Editing a nanobody against a MarR family regulator

The surface this nanobody covers combines helices carrying an exposed arginine with a pair of strands and their connecting loop, which present a tryptophan and several small side chains. It belongs to a MarR family transcriptional regulator from an unclassified Limnohabitans, and the sequence may be just one domain of that protein.

Target sequence: MHFGMVVQVAKAHGHVTRHALCEMFGLSQVESSQLIREVIQRHPELFSWDASTGAHRAELTALQKIEASLQLAPKAA

Starting nanobody (VHH): QVQLVESGGGLVQAGASLRLSCAASGSTVFDNADAMGWYRQAPGKQRELVAAIDNDTDETNYADSVKGRFTISRDRAKNMVYLQMNSLKPEDTAVYYCNFKVRRFDILEDSWGQGTQVTVSS

Predicted structure:
Amino acid sequence: MHFGMVVQVAKAHGHVTRHALCEMFGLSQVESSQLIREVIQRHPELFSWDASTGAHRAELTALQKIEASLQLAPKAA
Amino acid sequence: QVQLVESGGGLVQAGASLRLSCAASGSTVFDNADAMGWYRQAPGKQRELVAAIDNDTDETNYADSVKGRFTISRDRAKNMVYLQMNSLKPEDTAVYYCNFKVRRFDILEDSWGQGTQVTVSS
């Protein structure tokens, strides 16, 4: 669930922000901050922080492969 | 909308320390900021990033020339951002600016202070 929300935001905006999580999923600011921290902490190699924009950029291809492997059994639809 | 006021600059000798402060006020925005940072501008040069901190993860980014000497931090209760500058060198001489990056409706807005002068003599 948490990882999938981040992938959806990254697809829609090209980056991950608290604002986008609040808008897309109705999360509070605290919930969005915790989600960003949790996902980034668990997968630091999949994100790069852009200090010029204050946003995390996600490597979409890598995120999608990991998400698929976590959700798919072999031969799933 | 956001008002940023820097303080703590001055004239010091090489090797000394200074602590810069940035007070944020207004309709703001400390709680809504994605990131905060310090930039500097020496005469004849473009403004450059010195240090930045992510408001959610506490991730930091430092210019290579200041790594290990400078530390960015913040106090959310007082709406303050700090830059601890140790082992100052003459090359650190510049006007230092506080920056807040605030996102509204997915539009990035930069807020800047008026700057504080840091001069380091040998």
């Amino acid at each position: 669930m948490h990882f999938g929300m981040v992938v959806q935001v990254a697809k829609a905006h090209g980056h991950v922000t608290r604002h986008a999580l609040c808008e897309m999923f109705g999360l509070s600011q605290v919930e969005s901050s915790q989600l960003i921290r949790e996902v980034i902490q668990r997968h630091p190699e999949l994100f790069s922080w852009d200090a010029s924009t204050g946003a995390h950029r996600a490597e979409l291809t890598a995120l999608q492969k990991i998400e698929a492997s976590l959700q798919l059994a072999p031969k799933a639809a | 909308q956001v008002q940023l006021v820097e303080s703590g600059g001055g004239l010091v000798q090489a090797g000394a320390s200074l602590r810069l402060s940035c007070a944020a006020s207004g309709s703001t925005v400390f709680d809504n900021a994605d990131a905060m940072g310090w930039y500097r501008q020496a005469p004849g040069k473009q403004r450059e990033l010195v240090a930045a901190i992510d408001n959610d993860t506490d991730e930091t980014n430092y210019a290579d020339s200041v790594k290990g000497r400078f530390t960015i931090s913040r106090d959310r209760a007082k709406n303050m951002v700090y830059l601890q500058m140790n082992s100052l060198k003459p090359e650190d001489t510049a006007v230092y600016y506080c920056n807040f990056k605030v996102r509204r409706f997915d539009i990035l807005e930069d807020s800047w202070g008026q700057g504080t002068q840091v001069t380091v003599s040998s």

Every structure and binding verdict here comes from prediction, not measurement. Residues are numbered sequentially along each chain, without an antibody numbering scheme. Each round edits the working design, meaning the best one so far.

1. Q: In the binder's CDR3, Lys101 hydrogen-bonds to the backbone of target Ser52 and rests against Ser52 and Thr53, while Phe105 grazes target His19. Should K101H+F105Q be considered a gain-of-binding variant? A: No, it is predicted to lose binding, and the starting design stays. The variant cannot be placed reliably on the target. Histidine may be too short to keep the hydrogen bond, but either edit could be responsible.

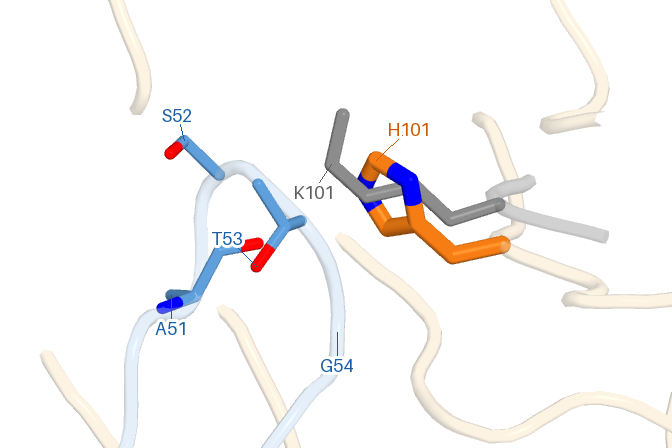
K101H beside target Ser52 and Thr53, with the old side chain gray, the new one orange and target residues blue. Here and below, any dashes link polar atoms that lie close in one sampled model; only those that persist from model to model count as bonds in the text.

2. Q: Binder Ala33, in CDR1, makes a backbone hydrogen bond with target Arg18, and binder Lys101 holds the target loop at Ser52. Would you expect A33G+K101R to loosen the binder's hold? A: Yes, the predicted hold loosens. No dependable binding arrangement emerges. Glycine could make CDR1 too flexible, or arginine's broader tip could fit poorly despite keeping the positive charge.

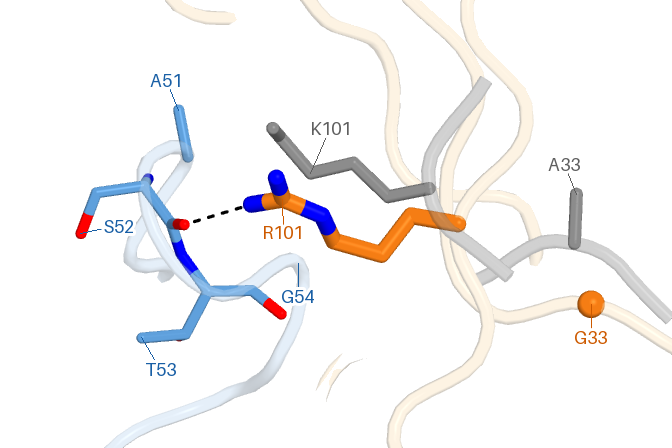
A33G+K101R, shown with the target stretch from Ala51 to Gly54.

3. Q: Binder Lys101 lies against target Ser52 and Thr53, and binder Phe105 just reaches target His19. Does K101E+F105Y improve complementarity at the interface? A: No, computed binding worsens greatly. The new contacts are uncertain. Glutamate cannot donate lysine's hydrogen bond, and losses with three different replacements suggest that lysine's reach and amino group both matter, though none is tested alone.

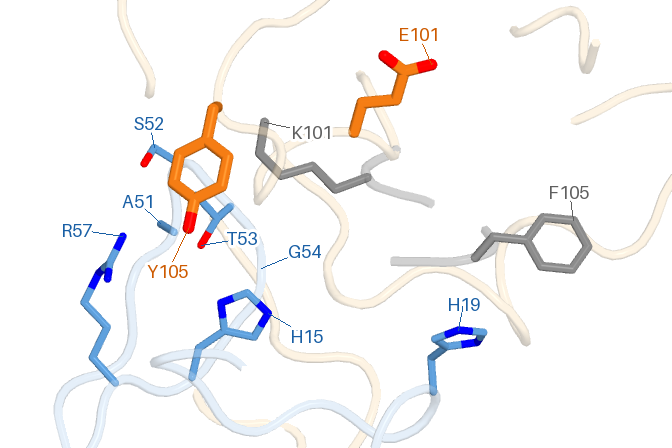
K101E+F105Y laid onto the working design's pose, near target His19, Ser52 and Thr53.

4. Q: In the binder's CDR2, Asp54 sits against target Trp49, and Thr57 brushes target Ile36, Arg37, Ile40 and His56. Would D54I+T57Y be a step backward? A: Yes, predicted binding is far worse. The model finds no convincing placement. Two bulkier, more hydrophobic side chains may crowd this part of the interface.

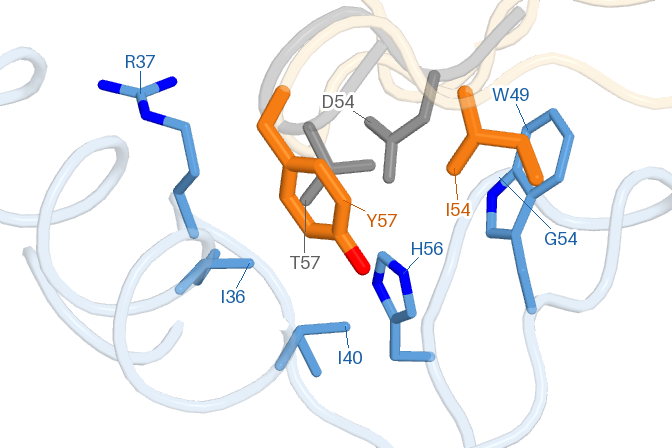
D54I+T57Y overlaid on the working design's pose, with target Ile36, Ile40, Trp49 and His56.

5. Q: Binder Asp56, in CDR2, forms a salt bridge with target Arg18, a hydrogen bond with target Ser33 and a backbone hydrogen bond with target Arg37. Binder Leu108, in CDR3, leans on target Thr53. Should D56S+L108V count as a gain in binding? A: No, it is modelled as a loss. Its position on the target is unresolved. Serine cannot form the salt bridge, a plausible cause, although the shorter valine may contribute.

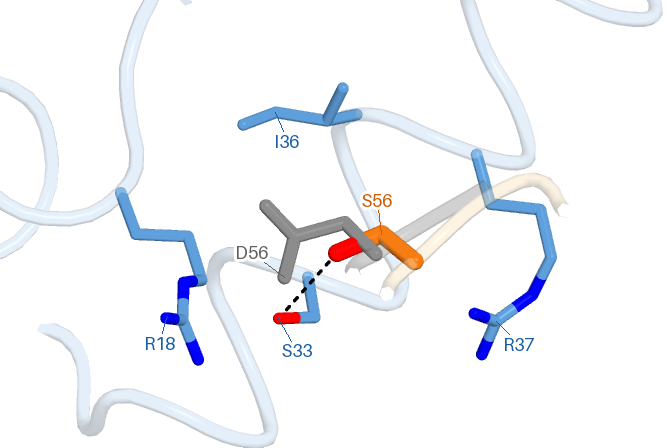
D56S among target Arg18, Ser33, Ile36 and Arg37.

6. Q: Binder Asp54 touches target Trp49, while binder Arg103, in CDR3, lies on target Thr17 and hydrogen-bonds to the backbone of target Thr53. Would you expect D54S+R103I to loosen the hold? A: No, the predicted hold tightens, and both edits enter the working design. Ser54 keeps the tryptophan contact, and Ile103 settles against target Thr17, Thr53, Gly54 and Ala55. Binder Asp56 gains packing with target Arg18 and Ile36, as does binder Thr57 with target His56. A closer fit may outweigh the lost contacts, which include binder Asp34's salt bridge to target Arg18, but the credit belongs to the pair.

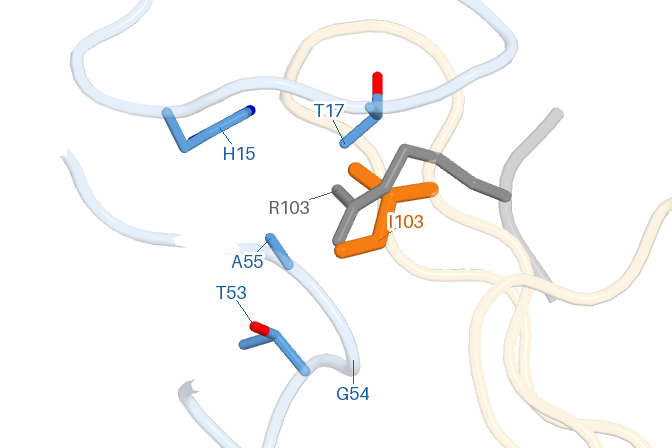
R103I against target Thr17, Thr53, Gly54 and Ala55.

7. Q: Binder Asn32, in CDR1, makes a backbone hydrogen bond with target Arg18. Binder Phe105 now nestles among target His13, His19, Ala20 and Glu23, with a backbone hydrogen bond to target His15. Does N32D+F105Y improve complementarity? A: No, predicted binding is about unchanged, and neither edit is kept. Asp32 retains the backbone bond, which needs no particular side chain. Tyr105 keeps only the His19 contact, with little apparent net cost.

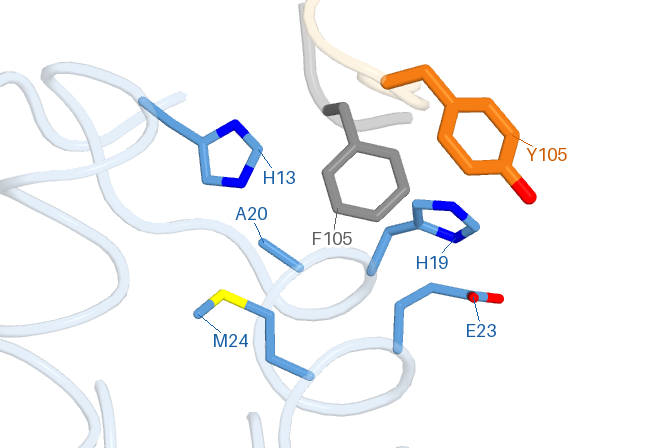
F105Y near target His13, His19, Ala20 and Glu23.

8. Q: Binder Asn32 bonds through its backbone to target Arg18, and binder Leu108 rests on target Thr53. Would N32I+L108G be a step backward? A: No, the prediction is more like standing still, so the working design stays. Ile32 only skims target Arg18 and Gln29, and Gly108 has no lasting contact. Target Arg18 also loses its bond to binder Ala33 and has the like-charged binder Arg76 nearby. The contacts do not explain why this costs so little.

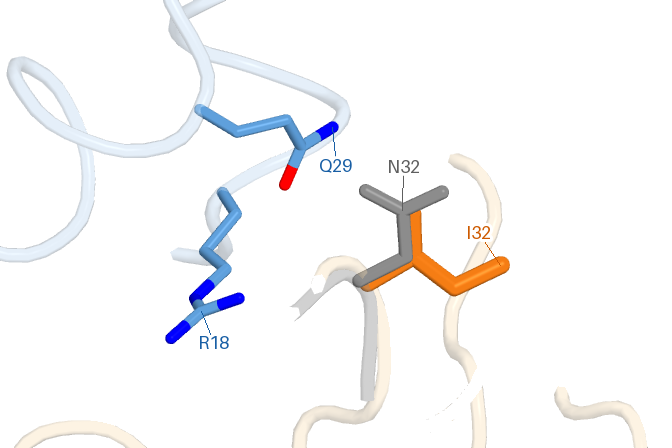
N32I beside target Arg18 and Gln29.

9. Q: In the binder's CDR2, Asn55 lightly touches target Arg18 and Ser33, while Asp56 bonds with both. Should N55Y+D56K be considered a gain-of-binding variant? A: No, it suffers a large predicted loss. No trustworthy complex emerges. Lysine would put a positive charge beside Arg18, so repulsion is a likely reason, possibly compounded by tyrosine's bulk.

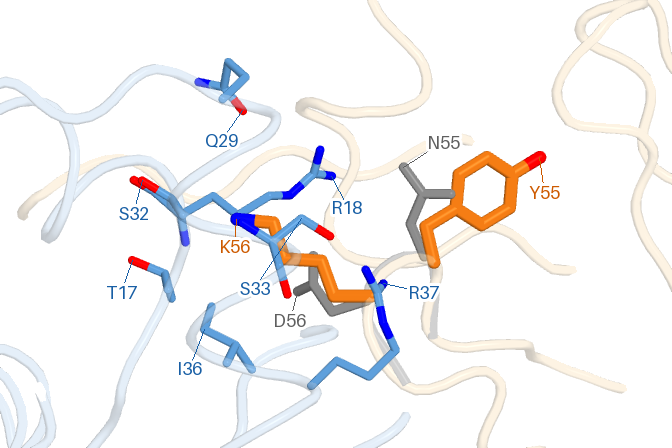
N55Y+D56K laid onto the working design's pose, near target Arg18, Ser33 and Arg37.

10. Q: Binder Asn32 has its backbone bond to target Arg18, and binder Ser54 sits against target Trp49. Would you expect N32D+S54D to loosen the hold? A: Yes, the computed hold loosens sharply. Asp32 now hydrogen-bonds to target Gln29, and Asp54 to target Trp49 and His56, but binder Thr57 and Glu59 lose their contacts with that histidine. Since N32D is tolerated in round 7, suspicion falls on Asp54, which may disrupt its neighbours' interactions in making its own.

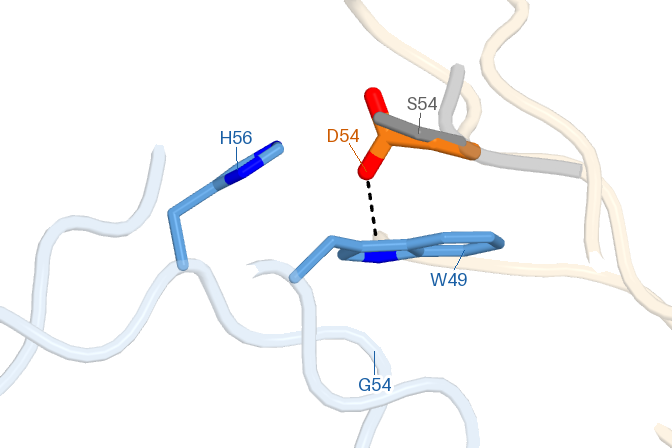
S54D with target Trp49, Gly54 and His56.

11. Q: Target Arg18 has a backbone hydrogen bond with binder Asp31, in CDR1, and a salt bridge with binder Asp56. Does D31Q+D56R improve complementarity? A: No, predicted binding worsens severely. The arrangement is too uncertain to read contacts from. Removing two acids and adding an arginine probably suits Arg18 poorly, in line with the losses when serine or lysine replaces Asp56.

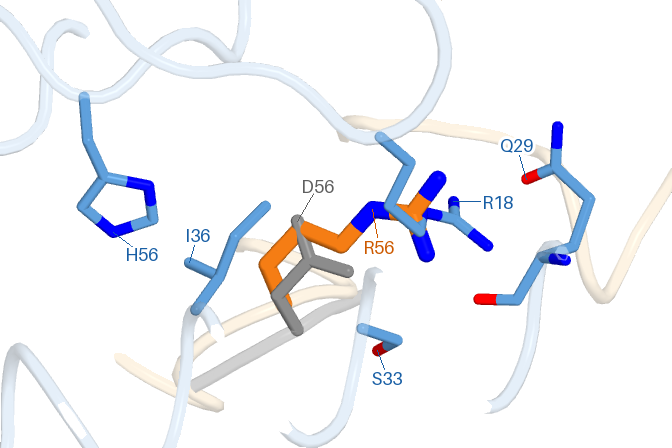
D56R overlaid on the working design's pose, with target Arg18, Ser33 and Ile36.

12. Q: In the binder's CDR3, Arg104 lies against target His19, and Phe105 spans target His13, His19, Ala20 and Glu23. Would R104D+F105Y be a step backward? A: Yes, modelled binding worsens. Asp104 hardly reaches His19, and Tyr105 rests only on Glu23. With F105Y tolerated in round 7, the short, acidic Asp104 is the likelier cause, alone or through the pair's weakened coverage of His19.

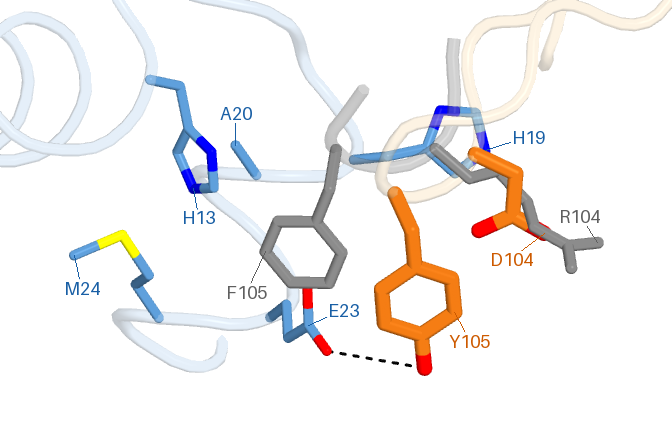
R104D+F105Y facing target His13, His19 and Glu23.

13. Q: Binder Ser54 contacts target Trp49, and binder Ile103 fits against target Thr17, Thr53, Gly54 and Ala55. Should S54P+I103W count as a gain in binding? A: No, a large loss is predicted. Pro54 still meets Trp49, while Trp103 touches target His15, Thr17 and Ala55 and hydrogen-bonds to the Thr53 backbone. As in round 10, binder Thr57 and Glu59 let go of target His56. Proline may distort CDR2, or the large tryptophan may shift the binder.

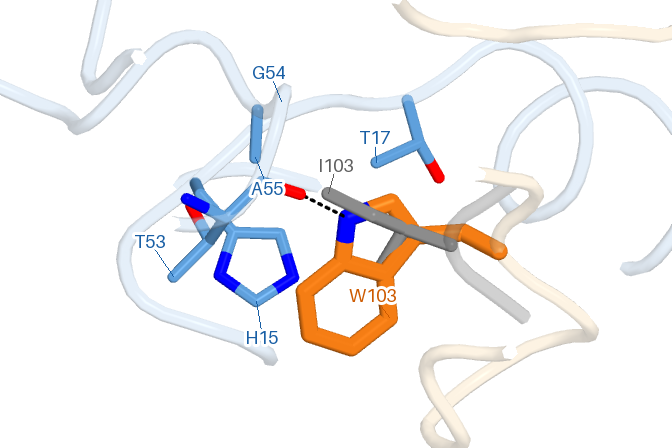
I103W near target His15, Thr17, Thr53 and Ala55.

14. Q: Binder Asn55 grazes target Arg18 and Ser33, and binder Arg104 leans on target His19. Would you expect N55I+R104F to loosen the hold? A: No, the predicted hold is much the same, and the working design stays. Ile55 remains peripheral, and Phe104 preserves the His19 contact. This suggests that reaching the histidine matters more at position 104 than carrying a positive charge.

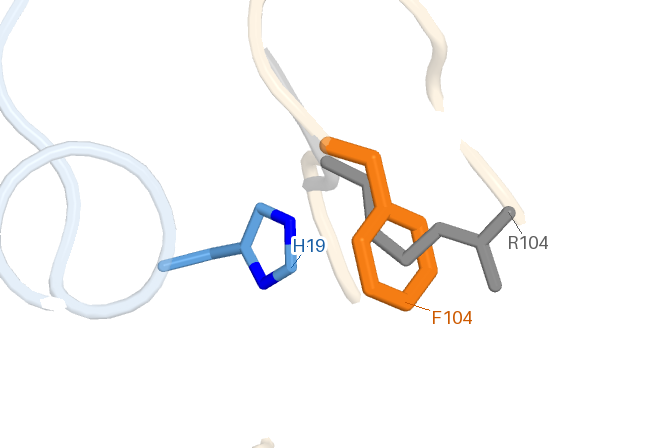
R104F beside target His19.

15. Q: Binder Ala52, in CDR2, sits on target Trp49, and binder Phe105 covers the target patch around His19 and Glu23. Does A52F+F105N improve complementarity? A: No, computed binding is essentially unchanged, and the pair is not kept. Both new side chains make only glancing contact, and binder Asn32 and Ala33 lose their bonds to target Arg18. New packing of binder Leu49 on target Ala51 and binder Asp106 on target His13 may compensate.

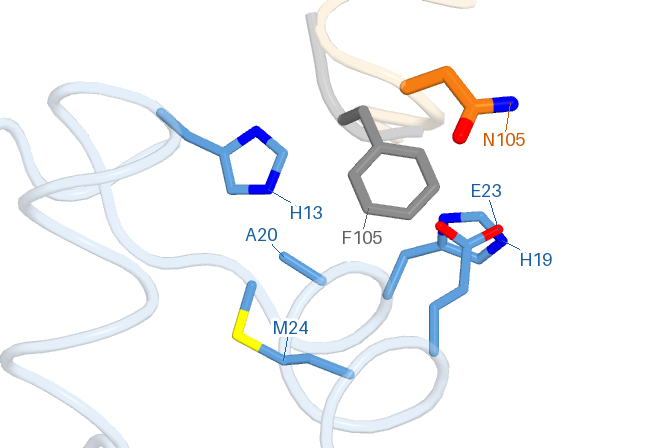
F105N with target His13, His19 and Glu23.

16. Q: Binder Asn61, in CDR2, touches target Ala51, and binder Phe105 lies among target His13, His19, Ala20 and Glu23. Would N61D+F105Y be a step backward? A: No, predicted binding stands about still, and so does the working design. Asp61 keeps the Ala51 contact. Tyr105 rests on Glu23 and hydrogen-bonds to it, perhaps an even trade for phenylalanine's broader packing.

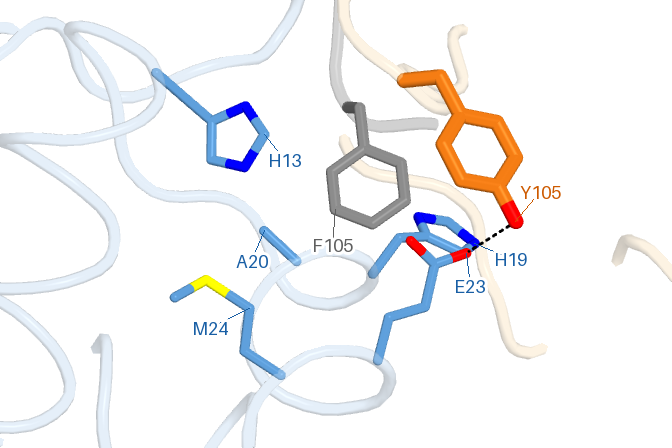
F105Y alongside target His19, Glu23 and Met24.

17. Q: Binder Asp31 makes a backbone hydrogen bond with target Arg18, and binder Leu108 rests on target Thr53. Should D31S+L108F be considered a gain-of-binding variant? A: Yes, the predicted gain is large, and both edits join the working design. Ser31 keeps the backbone bond, and Phe108 reaches target His15 as well as Thr53. Binder Thr57 loses contact with target Ile40, and binder Ile103 with target Thr53. An aromatic ring bridging two target loops is a plausible explanation, but its effect cannot be separated from that of D31S.

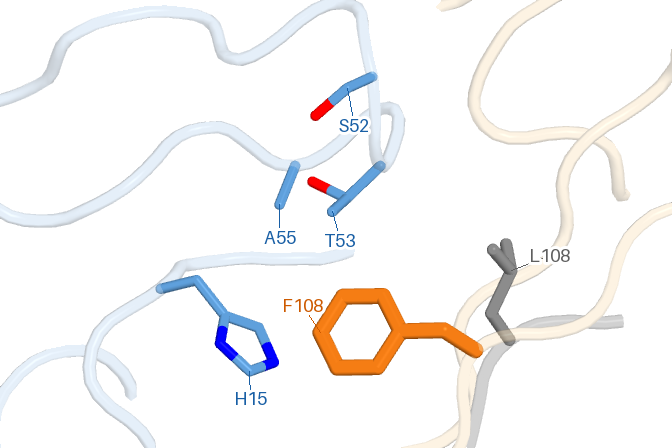
L108F among target His15, Ser52, Thr53 and Ala55.

The best design overall carries D31S+D54S+R103I+L108F. It is predicted to bind far better than the start, and its interface is modelled with confidence.

Final sequence: QVQLVESGGGLVQAGASLRLSCAASGSTVFSNADAMGWYRQAPGKQRELVAAISNDTDETNYADSVKGRFTISRDRAKNMVYLQMNSLKPEDTAVYYCNFKVIRFDIFEDSWGQGTQVTVSS

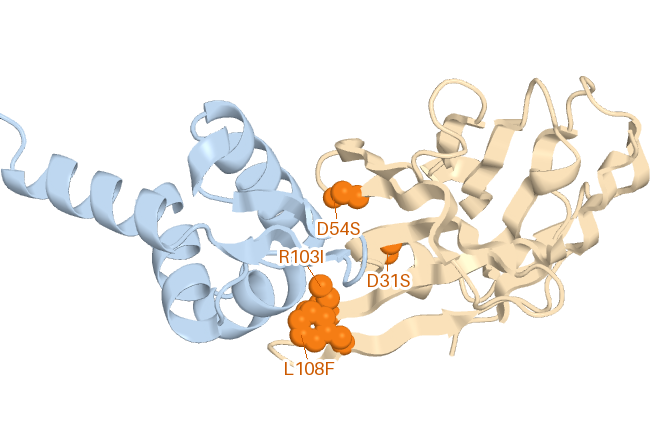
The whole final complex, with the target pale blue, the binder pale orange and the side chains that differ from the start as orange spheres.

What does this target want from a binder? The predictions favor two polar anchors: an aspartate at binder position 56, paired with target Arg18, and a lysine at 101, bonded to the backbone of target Ser52. Every variant replacing either fares worse, though always alongside a second edit. The backbone of binder residues 31 to 33 also engages Arg18.

Around those anchors, the predictions favor a small, neutral serine at binder position 54 against target Trp49, with binder Thr57 and Glu59 free to engage target His56. In CDR3, they favor a compact hydrophobic residue at 103, a side chain at 104 large enough to reach target His19, and an aromatic ring at 108 spanning target His15 and Thr53, the last accompanied by serine at 31 in CDR1. These preferences are all inferred from paired edits. Binder positions 32, 52, 55, 61 and even the well-packed 105 tolerate some change.

The predictions argue against a positive charge at binder position 56, acids at 54, 101 or 104, added bulk at 54 and 57 together, and proline at 54 combined with tryptophan at 103.